Scientist: The target is a DSBA-like thioredoxin domain-containing protein from the Terrabacteria group, with this sequence: MKLEFWLDYISPLCYKQHLEIESLFKKYTFEDLELLYRSYEMIPGFIPLEDCTFYRVLSHHHVLTDDEVKMTFQDIPEQLKPVKVMDIHRLSHLAKKMDLSFEFNKQVFKTYYVEKQDISNHDVLRRVAKKVGIQASHVDEVLNTDQFMSAVEMNRENAIVKGIFEIPHLRIDGKIRLSGFHTESQILEALTMASVQYRTSDFCEGEHCARKKTRWVFFYRFL

The starting design is a 93-residue minibinder: SKNEEYKEILRKILGVLEELLRLMDENGPYGFFRLMGSKRGPGPATERYFYRLKRNIAYFRNRVARYLERPRVTEEEAASAVRVFTAILGDFQ

Folding the sequences together gives this model.
Amino acid sequence: MKLEFWLDYISPLCYKQHLEIESLFKKYTFEDLELLYRSYEMIPGFIPLEDCTFYRVLSHHHVLTDDEVKMTFQDIPEQLKPVKVMDIHRLSHLAKKMDLSFEFNKQVFKTYYVEKQDISNHDVLRRVAKKVGIQASHVDEVLNTDQFMSAVEMNRENAIVKGIFEIPHLRIDGKIRLSGFHTESQILEALTMASVQYRTSDFCEGEHCARKKTRWVFFYRFL
Amino acid sequence: SKNEEYKEILRKILGVLEELLRLMDENGPYGFFRLMGSKRGPGPATERYFYRLKRNIAYFRNRVARYLERPRVTEEEAASAVRVFTAILGDFQ
Repeated sequence: MKLEFWLDYISPLCYKQHLEIESLFKKYTFEDLELLYRSYEMIPGFIPLEDCTFYRVLSHHHVLTDDEVKMTFQDIPEQLKPVKVMDIHRLSHLAKKMDLSFEFNKQVFKTYYVEKQDISNHDVLRRVAKKVGIQASHVDEVLNTDQFMSAVEMNRENAIVKGIFEIPHLRIDGKIRLSGFHTESQILEALTMASVQYRTSDFCEGEHCARKKTRWVFFYRFL
Repeated sequence: SKNEEYKEILRKILGVLEELLRLMDENGPYGFFRLMGSKRGPGPATERYFYRLKRNIAYFRNRVARYLERPRVTEEEAASAVRVFTAILGDFQ
């Protein structure tokens, strides 16, 4: 079972969406579920100009006026500016090859939105990769070549084929689509509709955990 | 050769994409869909769809142009380009 997430890192809604997924995975253990990240540049080939704001980027992507963007995306950090994203997406494909996608994407979002670091800066990206356990030699190979650029471009082309025009976008088992931002409970409901089996995570302190494991939630899949 | 066959397909796709972009620029969201025989009526939803579609066509046009600059194009790349092109044409129905 696959949960696909089309995203860009300079999308505040994709950051918010990743936080909901993090909370979901903290609360529940899902059987046979793989989270897959799909690269989707909001503005392909975006090069930030001086004084470019998130409002300009978001109004372009969503085809909204600046006022509509301000009303829809009130939580945008004022001091944070949009940056080039191609190298970030290319490194996300390296992380996928290393089975480190979740840790890498979590760290990128934290580095950009919480720590307010420039994630287009190669030294910042090297530190992010190091924190998640990606070898420096592999990172340097990506950053010094065009490695994974075709993978990023193919993700965007496949999104066009699938009719995906906006992010965040989630797809479960290639069938159930969640376009736009969705809460953890909405994602859980969609996973349940796809017959993904899960249990509540054992979040209990001390020696009392074993005595309180009577609230297991199972959804049987017939055939 | 197979490579030249793939490039010829890509050249034809590129020509159609460039003509679509020209027509979109000249006619705008309502004039363009009317020209193409679309049943899409005027309104904000049609405008948003037009600009999203134009953005995807422009992206794909640049992608095809880069494929044609390479010495070789694989069968998989040509097949993917045909799939993307077919999806774009389906949006005019």

What does the site look like?

Colleague: The target offers a helix bearing Glu153, Arg156, Glu157, Ile160 and Val161, and loops bearing Pro44, Val63, Phe165 and Glu166, so it mixes charged and hydrophobic surfaces. The binder meets it mainly with helix 3, helped by helix 4. Each design is compared with the reference, the best one so far. All structures and outcomes here are computed, with every verdict coming from a modelled interface and none from a measurement.

Scientist: What does p.Tyr67Phe do in helix 3?

Colleague: Predicted binding is about the same. The binder's Tyr67 only grazes the target's Glu157, and phenylalanine makes no lasting contact, so the hydroxyl seems to contribute little. The starting design remains the reference.

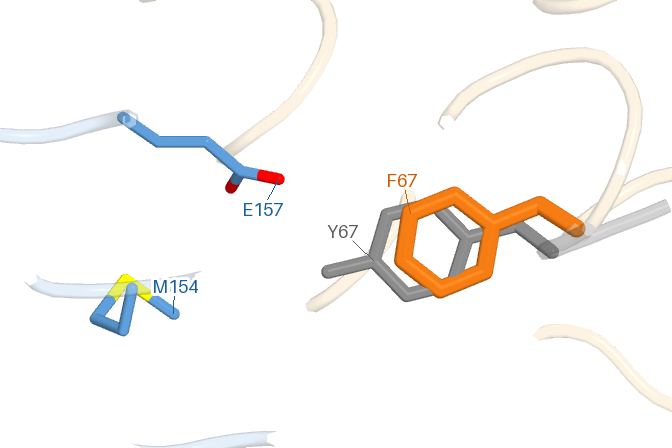
The p.Tyr67Phe swap, with the old side chain in gray, the new one in orange and target residues Met154 and Glu157 in blue. Dashes in these pictures mark polar contacts in a single prediction; the text counts only contacts that most of the models share.

Scientist: And p.Asn56Tyr, on the same helix?

Colleague: It is predicted to diminish binding. Asn56 hydrogen-bonds to the target's Arg156 and rests against its Ile160 and Phe165. With tyrosine, the binder cannot be placed reliably, so crowding by the larger ring is only an inference.

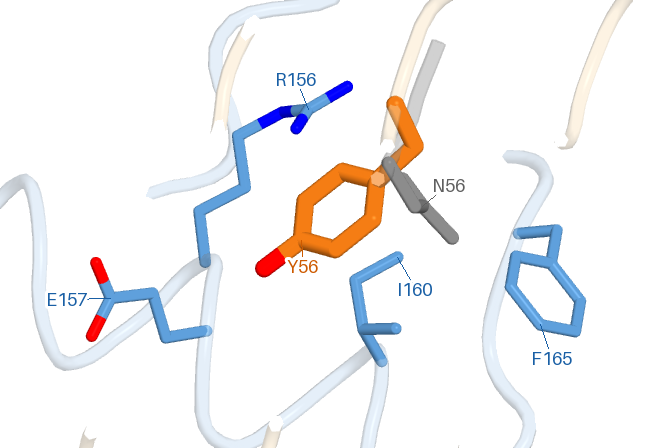
The p.Asn56Tyr swap beside target Arg156, Glu157, Ile160 and Phe165.

Scientist: How does p.Tyr59Arg fare, also in helix 3?

Colleague: This design is predicted to diminish binding too. Tyr59 lies against the target's Pro44 and Arg156 and hydrogen-bonds to the backbone of its Glu153. The arginine design has no dependable pose; plausibly it suffers from losing the ring and bringing a positive charge near Arg156.

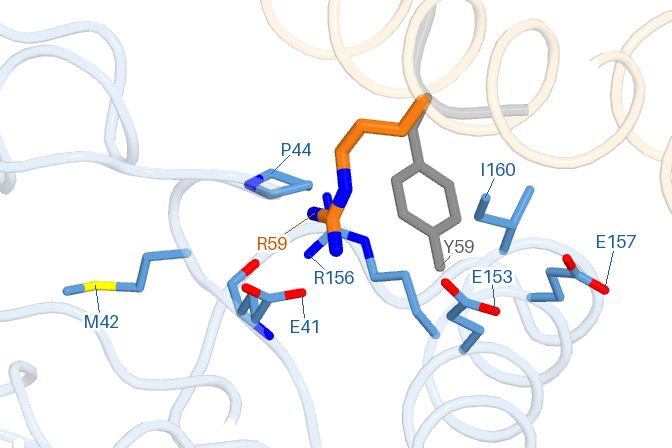
The p.Tyr59Arg design laid onto the reference pose, near target Pro44, Glu153 and Arg156.

Scientist: What about p.Asn56Trp?

Colleague: Modelled binding is diminished. Asparagine fits among the target's Arg156, Ile160 and Phe165, where a bulky indole may lack room, though the new complex is too uncertain to read contacts from.

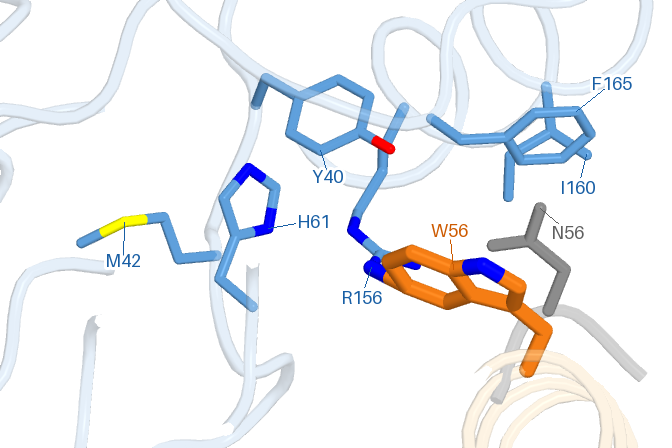
The p.Asn56Trp swap among target residues including Tyr40, Arg156, Ile160 and Phe165.

Scientist: What happens with p.Tyr49Phe, earlier in helix 3?

Colleague: That swap is predicted to boost binding, and the design becomes the reference. Either ring sits against the target's Phe165, and dropping the hydroxyl may suit that nonpolar neighbour. However, the binder also shifts, and its Tyr59 loses the hydrogen bond to the target's Glu153 backbone, so the cause may not be purely local.

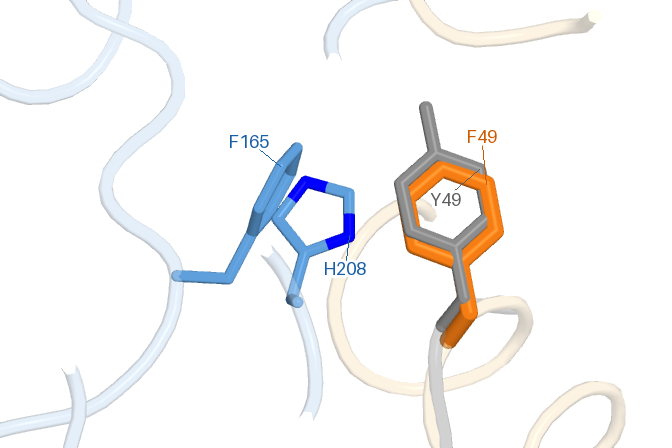
The p.Tyr49Phe swap by target Phe165 and His208, with the old binder laid onto the new pose.

Scientist: With Phe49 in place, what does p.Asn56Tyr do?

Colleague: It is predicted to diminish binding sharply. In this reference, Asn56 nestles against the target's Ile160 and Phe165, while tyrosine again leaves the binder's placement unresolved. The ring seems hard to accommodate in either background.

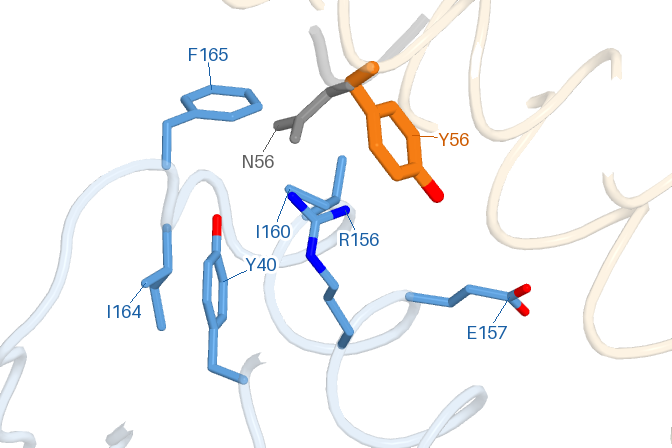
The p.Asn56Tyr swap with target residues including Arg156, Ile160, Ile164 and Phe165.

Scientist: How about p.Glu19Lys, over in helix 1?

Colleague: The prediction is essentially unchanged. Glu19 has no stable partner on the target, whereas lysine lies against Phe222, near the target's C terminus. The binder's Lys12, Leu23 and Phe85 also pick up the target's Leu223, Phe222 and Phe219, respectively. These extra contacts outside the main site bring no evident benefit, and the swap is not kept.

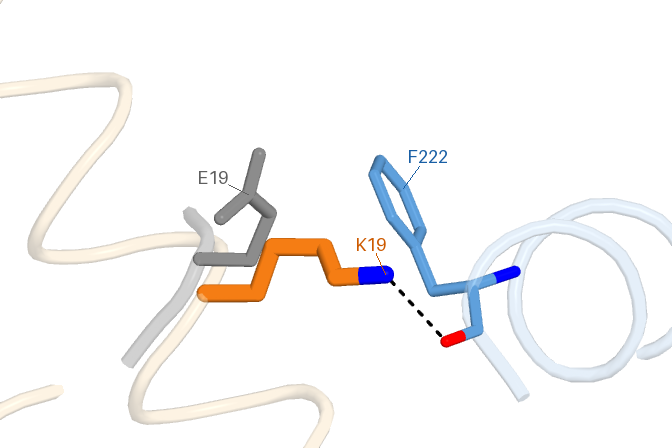
The p.Glu19Lys swap next to target Phe222.

Scientist: What comes of p.Arg52Lys in helix 3?

Colleague: It is predicted to boost binding greatly, so Lys52 joins Phe49 in the reference. Both arginine and lysine lean on the target's Phe165 and Glu166 and form a salt bridge with Glu166. Lysine actually gives up arginine's hydrogen bond to the target's His62 backbone. Its smaller charged tip may fit more easily, but the contacts do not explain so large a gain.

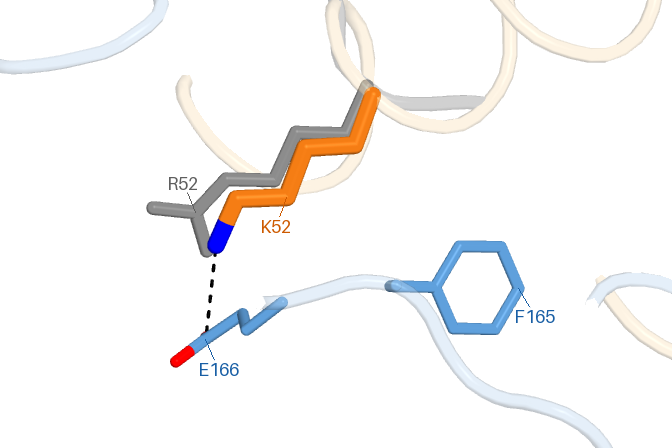
The p.Arg52Lys swap by target Phe165 and Glu166, with the old binder laid onto the new pose.

Scientist: And p.Asp91Glu, in helix 4?

Colleague: Here predicted binding is diminished, and Asp91 stays. Both acids touch the target's Phe165, so the contacts offer no clear reason. Perhaps the extra methylene puts the charge in a less comfortable place.

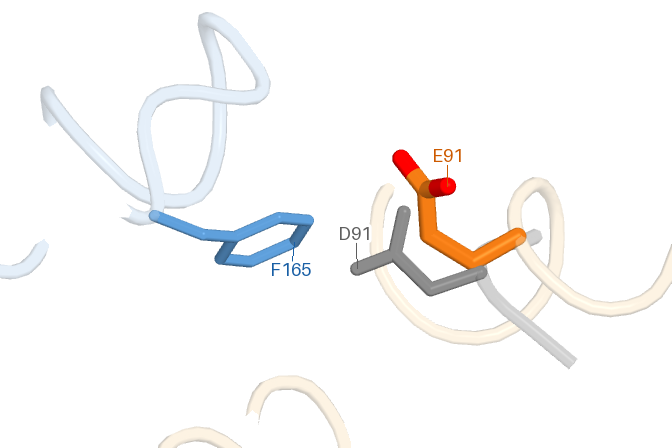
The p.Asp91Glu swap alongside target Phe165.

Scientist: On that same helix, what does p.Val84Asn do?

Colleague: The swap is predicted to diminish binding severely. Val84 sits against Glu157, Ile160 and Val161 on the target's helix, and the asparagine design yields no trustworthy arrangement. A polar amide is probably a poor substitute for valine on this largely hydrophobic patch.

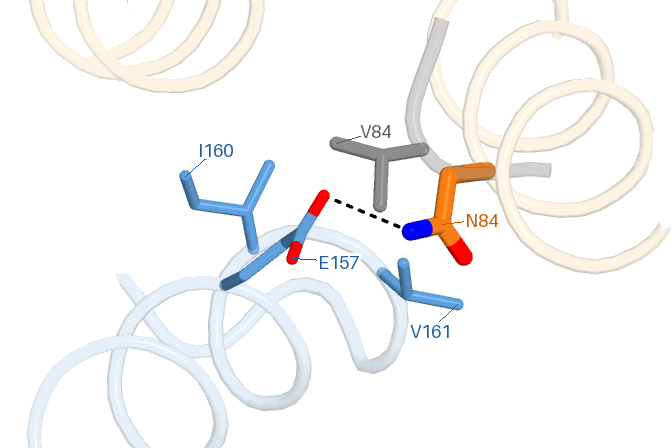
The p.Val84Asn swap facing target Glu157, Ile160 and Val161.

Scientist: Back in helix 3, how does p.Arg55Asn compare?

Colleague: It leaves computed binding about level, and the reference stands. Arg55 hydrogen-bonds to the backbone of the target's His61 but also lies near the like charge of its Arg156. Asparagine merely brushes the target's His60. Losing a bond and relieving a repulsion may roughly cancel.

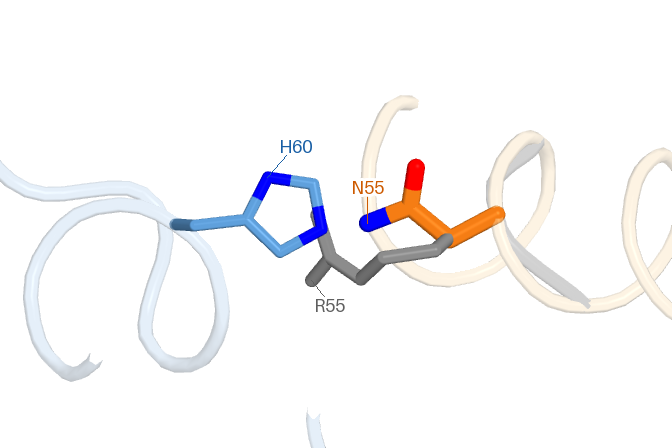
The p.Arg55Asn swap near target His60, with the old binder laid onto the new pose.

Scientist: What about p.Tyr51Ser, a turn away?

Colleague: Binding is predicted to diminish a great deal. Tyr51 has no persistent target contact in this reference, while serine touches the target's Val63 and the binder moves. That new contact does not account for the loss. The large ring may help hold helix 3 in a suitable position.

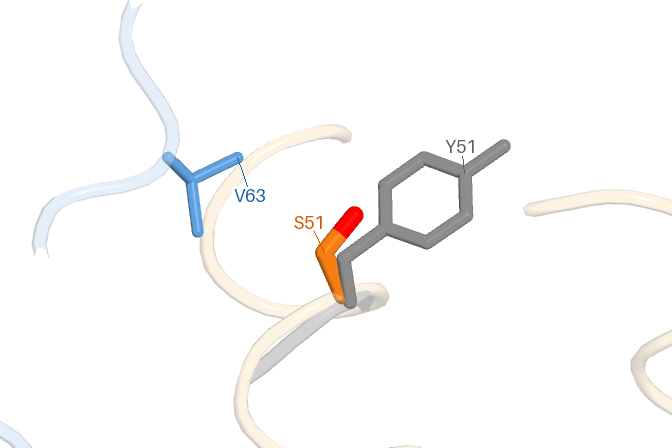
The p.Tyr51Ser swap near target Val63, with the old binder laid onto the new pose.

Scientist: How does p.Val84Glu turn out?

Colleague: It is predicted to diminish binding strongly. Valine's fit against the target's Glu157, Ile160 and Val161 gives way to an uncertain complex. As with asparagine, polarity is a likely problem, and Glu157 could also repel the new negative charge.

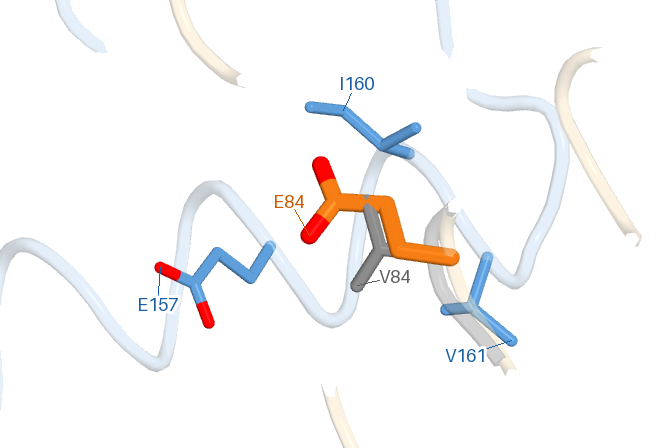
The p.Val84Glu design laid onto the reference pose, with target Glu157, Ile160 and Val161.

Scientist: What is the result for p.Asn56His?

Colleague: Expected binding is much diminished. Asn56 contacts the target's Ile160 in this reference. Histidine keeps that contact, reaches the target's Phe165 and hydrogen-bonds to the backbone of its Ile164, so the contacts alone would mislead. Together with tyrosine and tryptophan, it suggests that this position accommodates rings poorly.

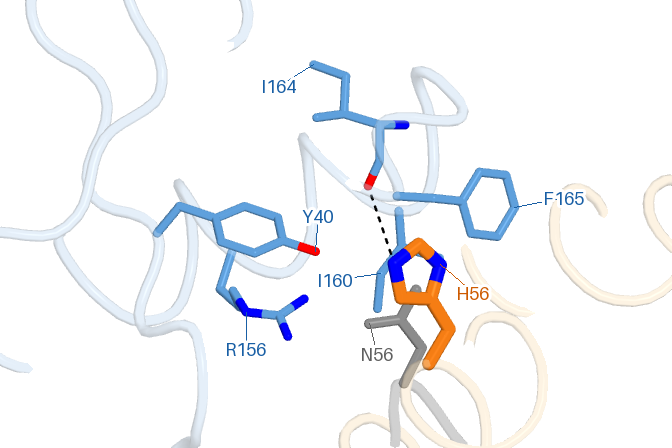
The p.Asn56His swap amid target residues including Ile160, Ile164 and Phe165.

Scientist: And p.Tyr59Glu?

Colleague: This design is predicted to diminish binding steeply. Tyr59 now covers the target's Pro44, Arg156 and Ile160, whereas glutamate leaves no credible pose to inspect. Since both charges fare poorly here, the missing aromatic surface is a plausible common cause.

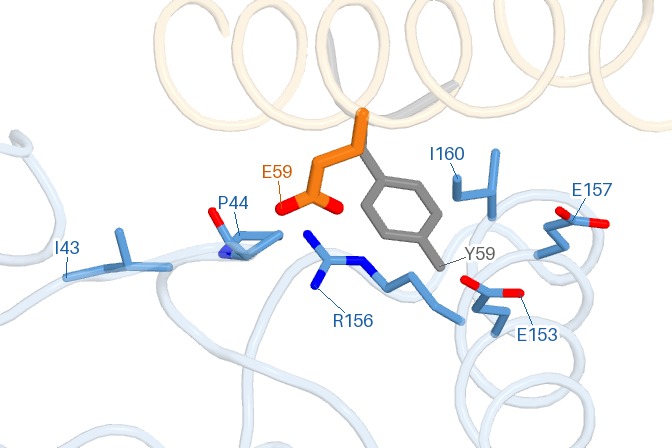
The p.Tyr59Glu design laid onto the reference pose, near target Pro44, Glu153, Arg156 and Ile160.

Scientist: What does p.Arg55Trp do?

Colleague: It makes little difference to predicted binding, so Arg55 stays. Tryptophan trades the hydrogen bond to the target's His61 backbone, and the like charge near its Arg156, for contact with its His60. The binder repositions, and its Lys12, Val16 and Met36 meet the target's Leu223, Phe222 and Phe218. Again, reaching that C-terminal stretch brings no net advantage.

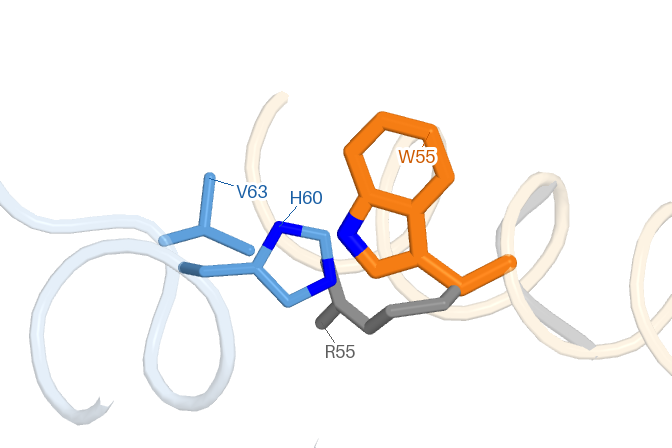
The p.Arg55Trp swap by target His60 and Val63, with the old binder laid onto the new pose.

Scientist: How does p.Tyr59Phe fare?

Colleague: It is predicted to boost binding substantially and is carried forward. Phenylalanine keeps the target's Pro44, Arg156 and Ile160 as neighbours and adds its Glu153 and Glu157. The binder's Arg63 gains a hydrogen bond to target Ser150, and its Ala87 meets target Ile160. Meanwhile, binder Arg55 is no longer close to target Arg156, and binder Val84 loses target Val161. Removing the hydroxyl may let the ring settle in without burying a polar group.

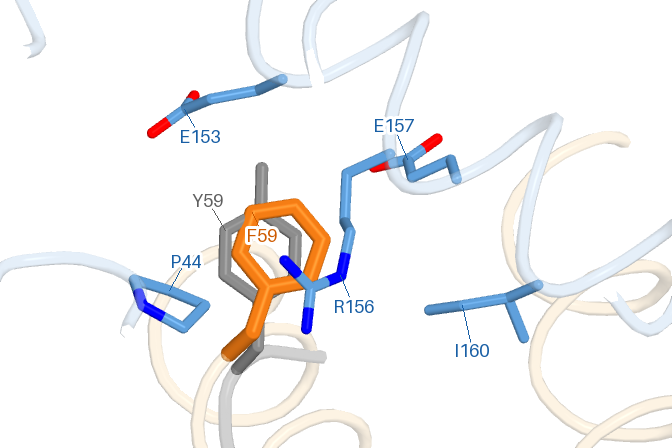
The p.Tyr59Phe swap among target Pro44, Glu153, Arg156, Glu157 and Ile160.

Scientist: Which design is best overall?

Colleague: The one with p.Tyr49Phe + p.Arg52Lys + p.Tyr59Phe. These swaps are predicted to boost binding greatly over the start, and the interface is modelled with confidence. Its sequence is: SKNEEYKEILRKILGVLEELLRLMDENGPYGFFRLMGSKRGPGPATERFFYKLKRNIAFFRNRVARYLERPRVTEEEAASAVRVFTAILGDFQ

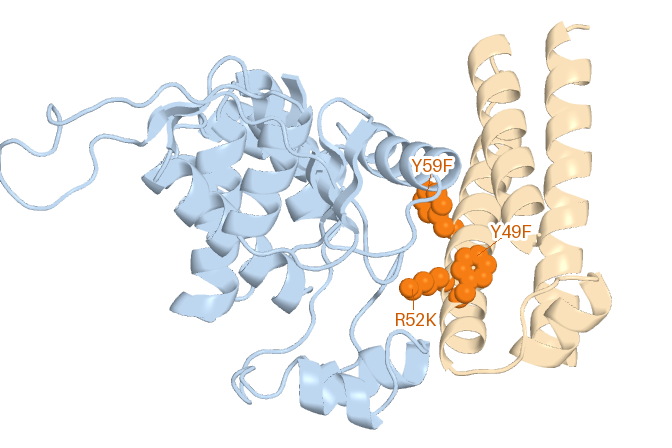
The whole final complex, with the target in pale blue, the binder in pale orange and side chains that differ from the start as orange spheres.

Scientist: So what does this target want from a binder?

Colleague: The predictions favor nonpolar rings on the binder's helix 3, with Phe49 against the target's Phe165 and Phe59 against its Pro44, Arg156 and Ile160. They prefer lysine to arginine at binder position 52, opposite target Glu166, and a compact asparagine at 56. On helix 4, the hydrophobic Val84, Ala87 and Ile88 gather around target Ile160. Salt bridges complete the modelled interface, from binder Arg48 to target Glu68, Arg63 to Glu153 and Glu157, and Arg66 to Glu153, although no swap tests those arginines.

Binder positions 19, 55 and 67 tolerate the swaps tried, and extra contacts with the target's C terminus show no benefit. The predictions argue against rings at binder position 56, charges at 59, polar side chains at 84, shrinking Tyr51 to serine and lengthening Asp91 to glutamate.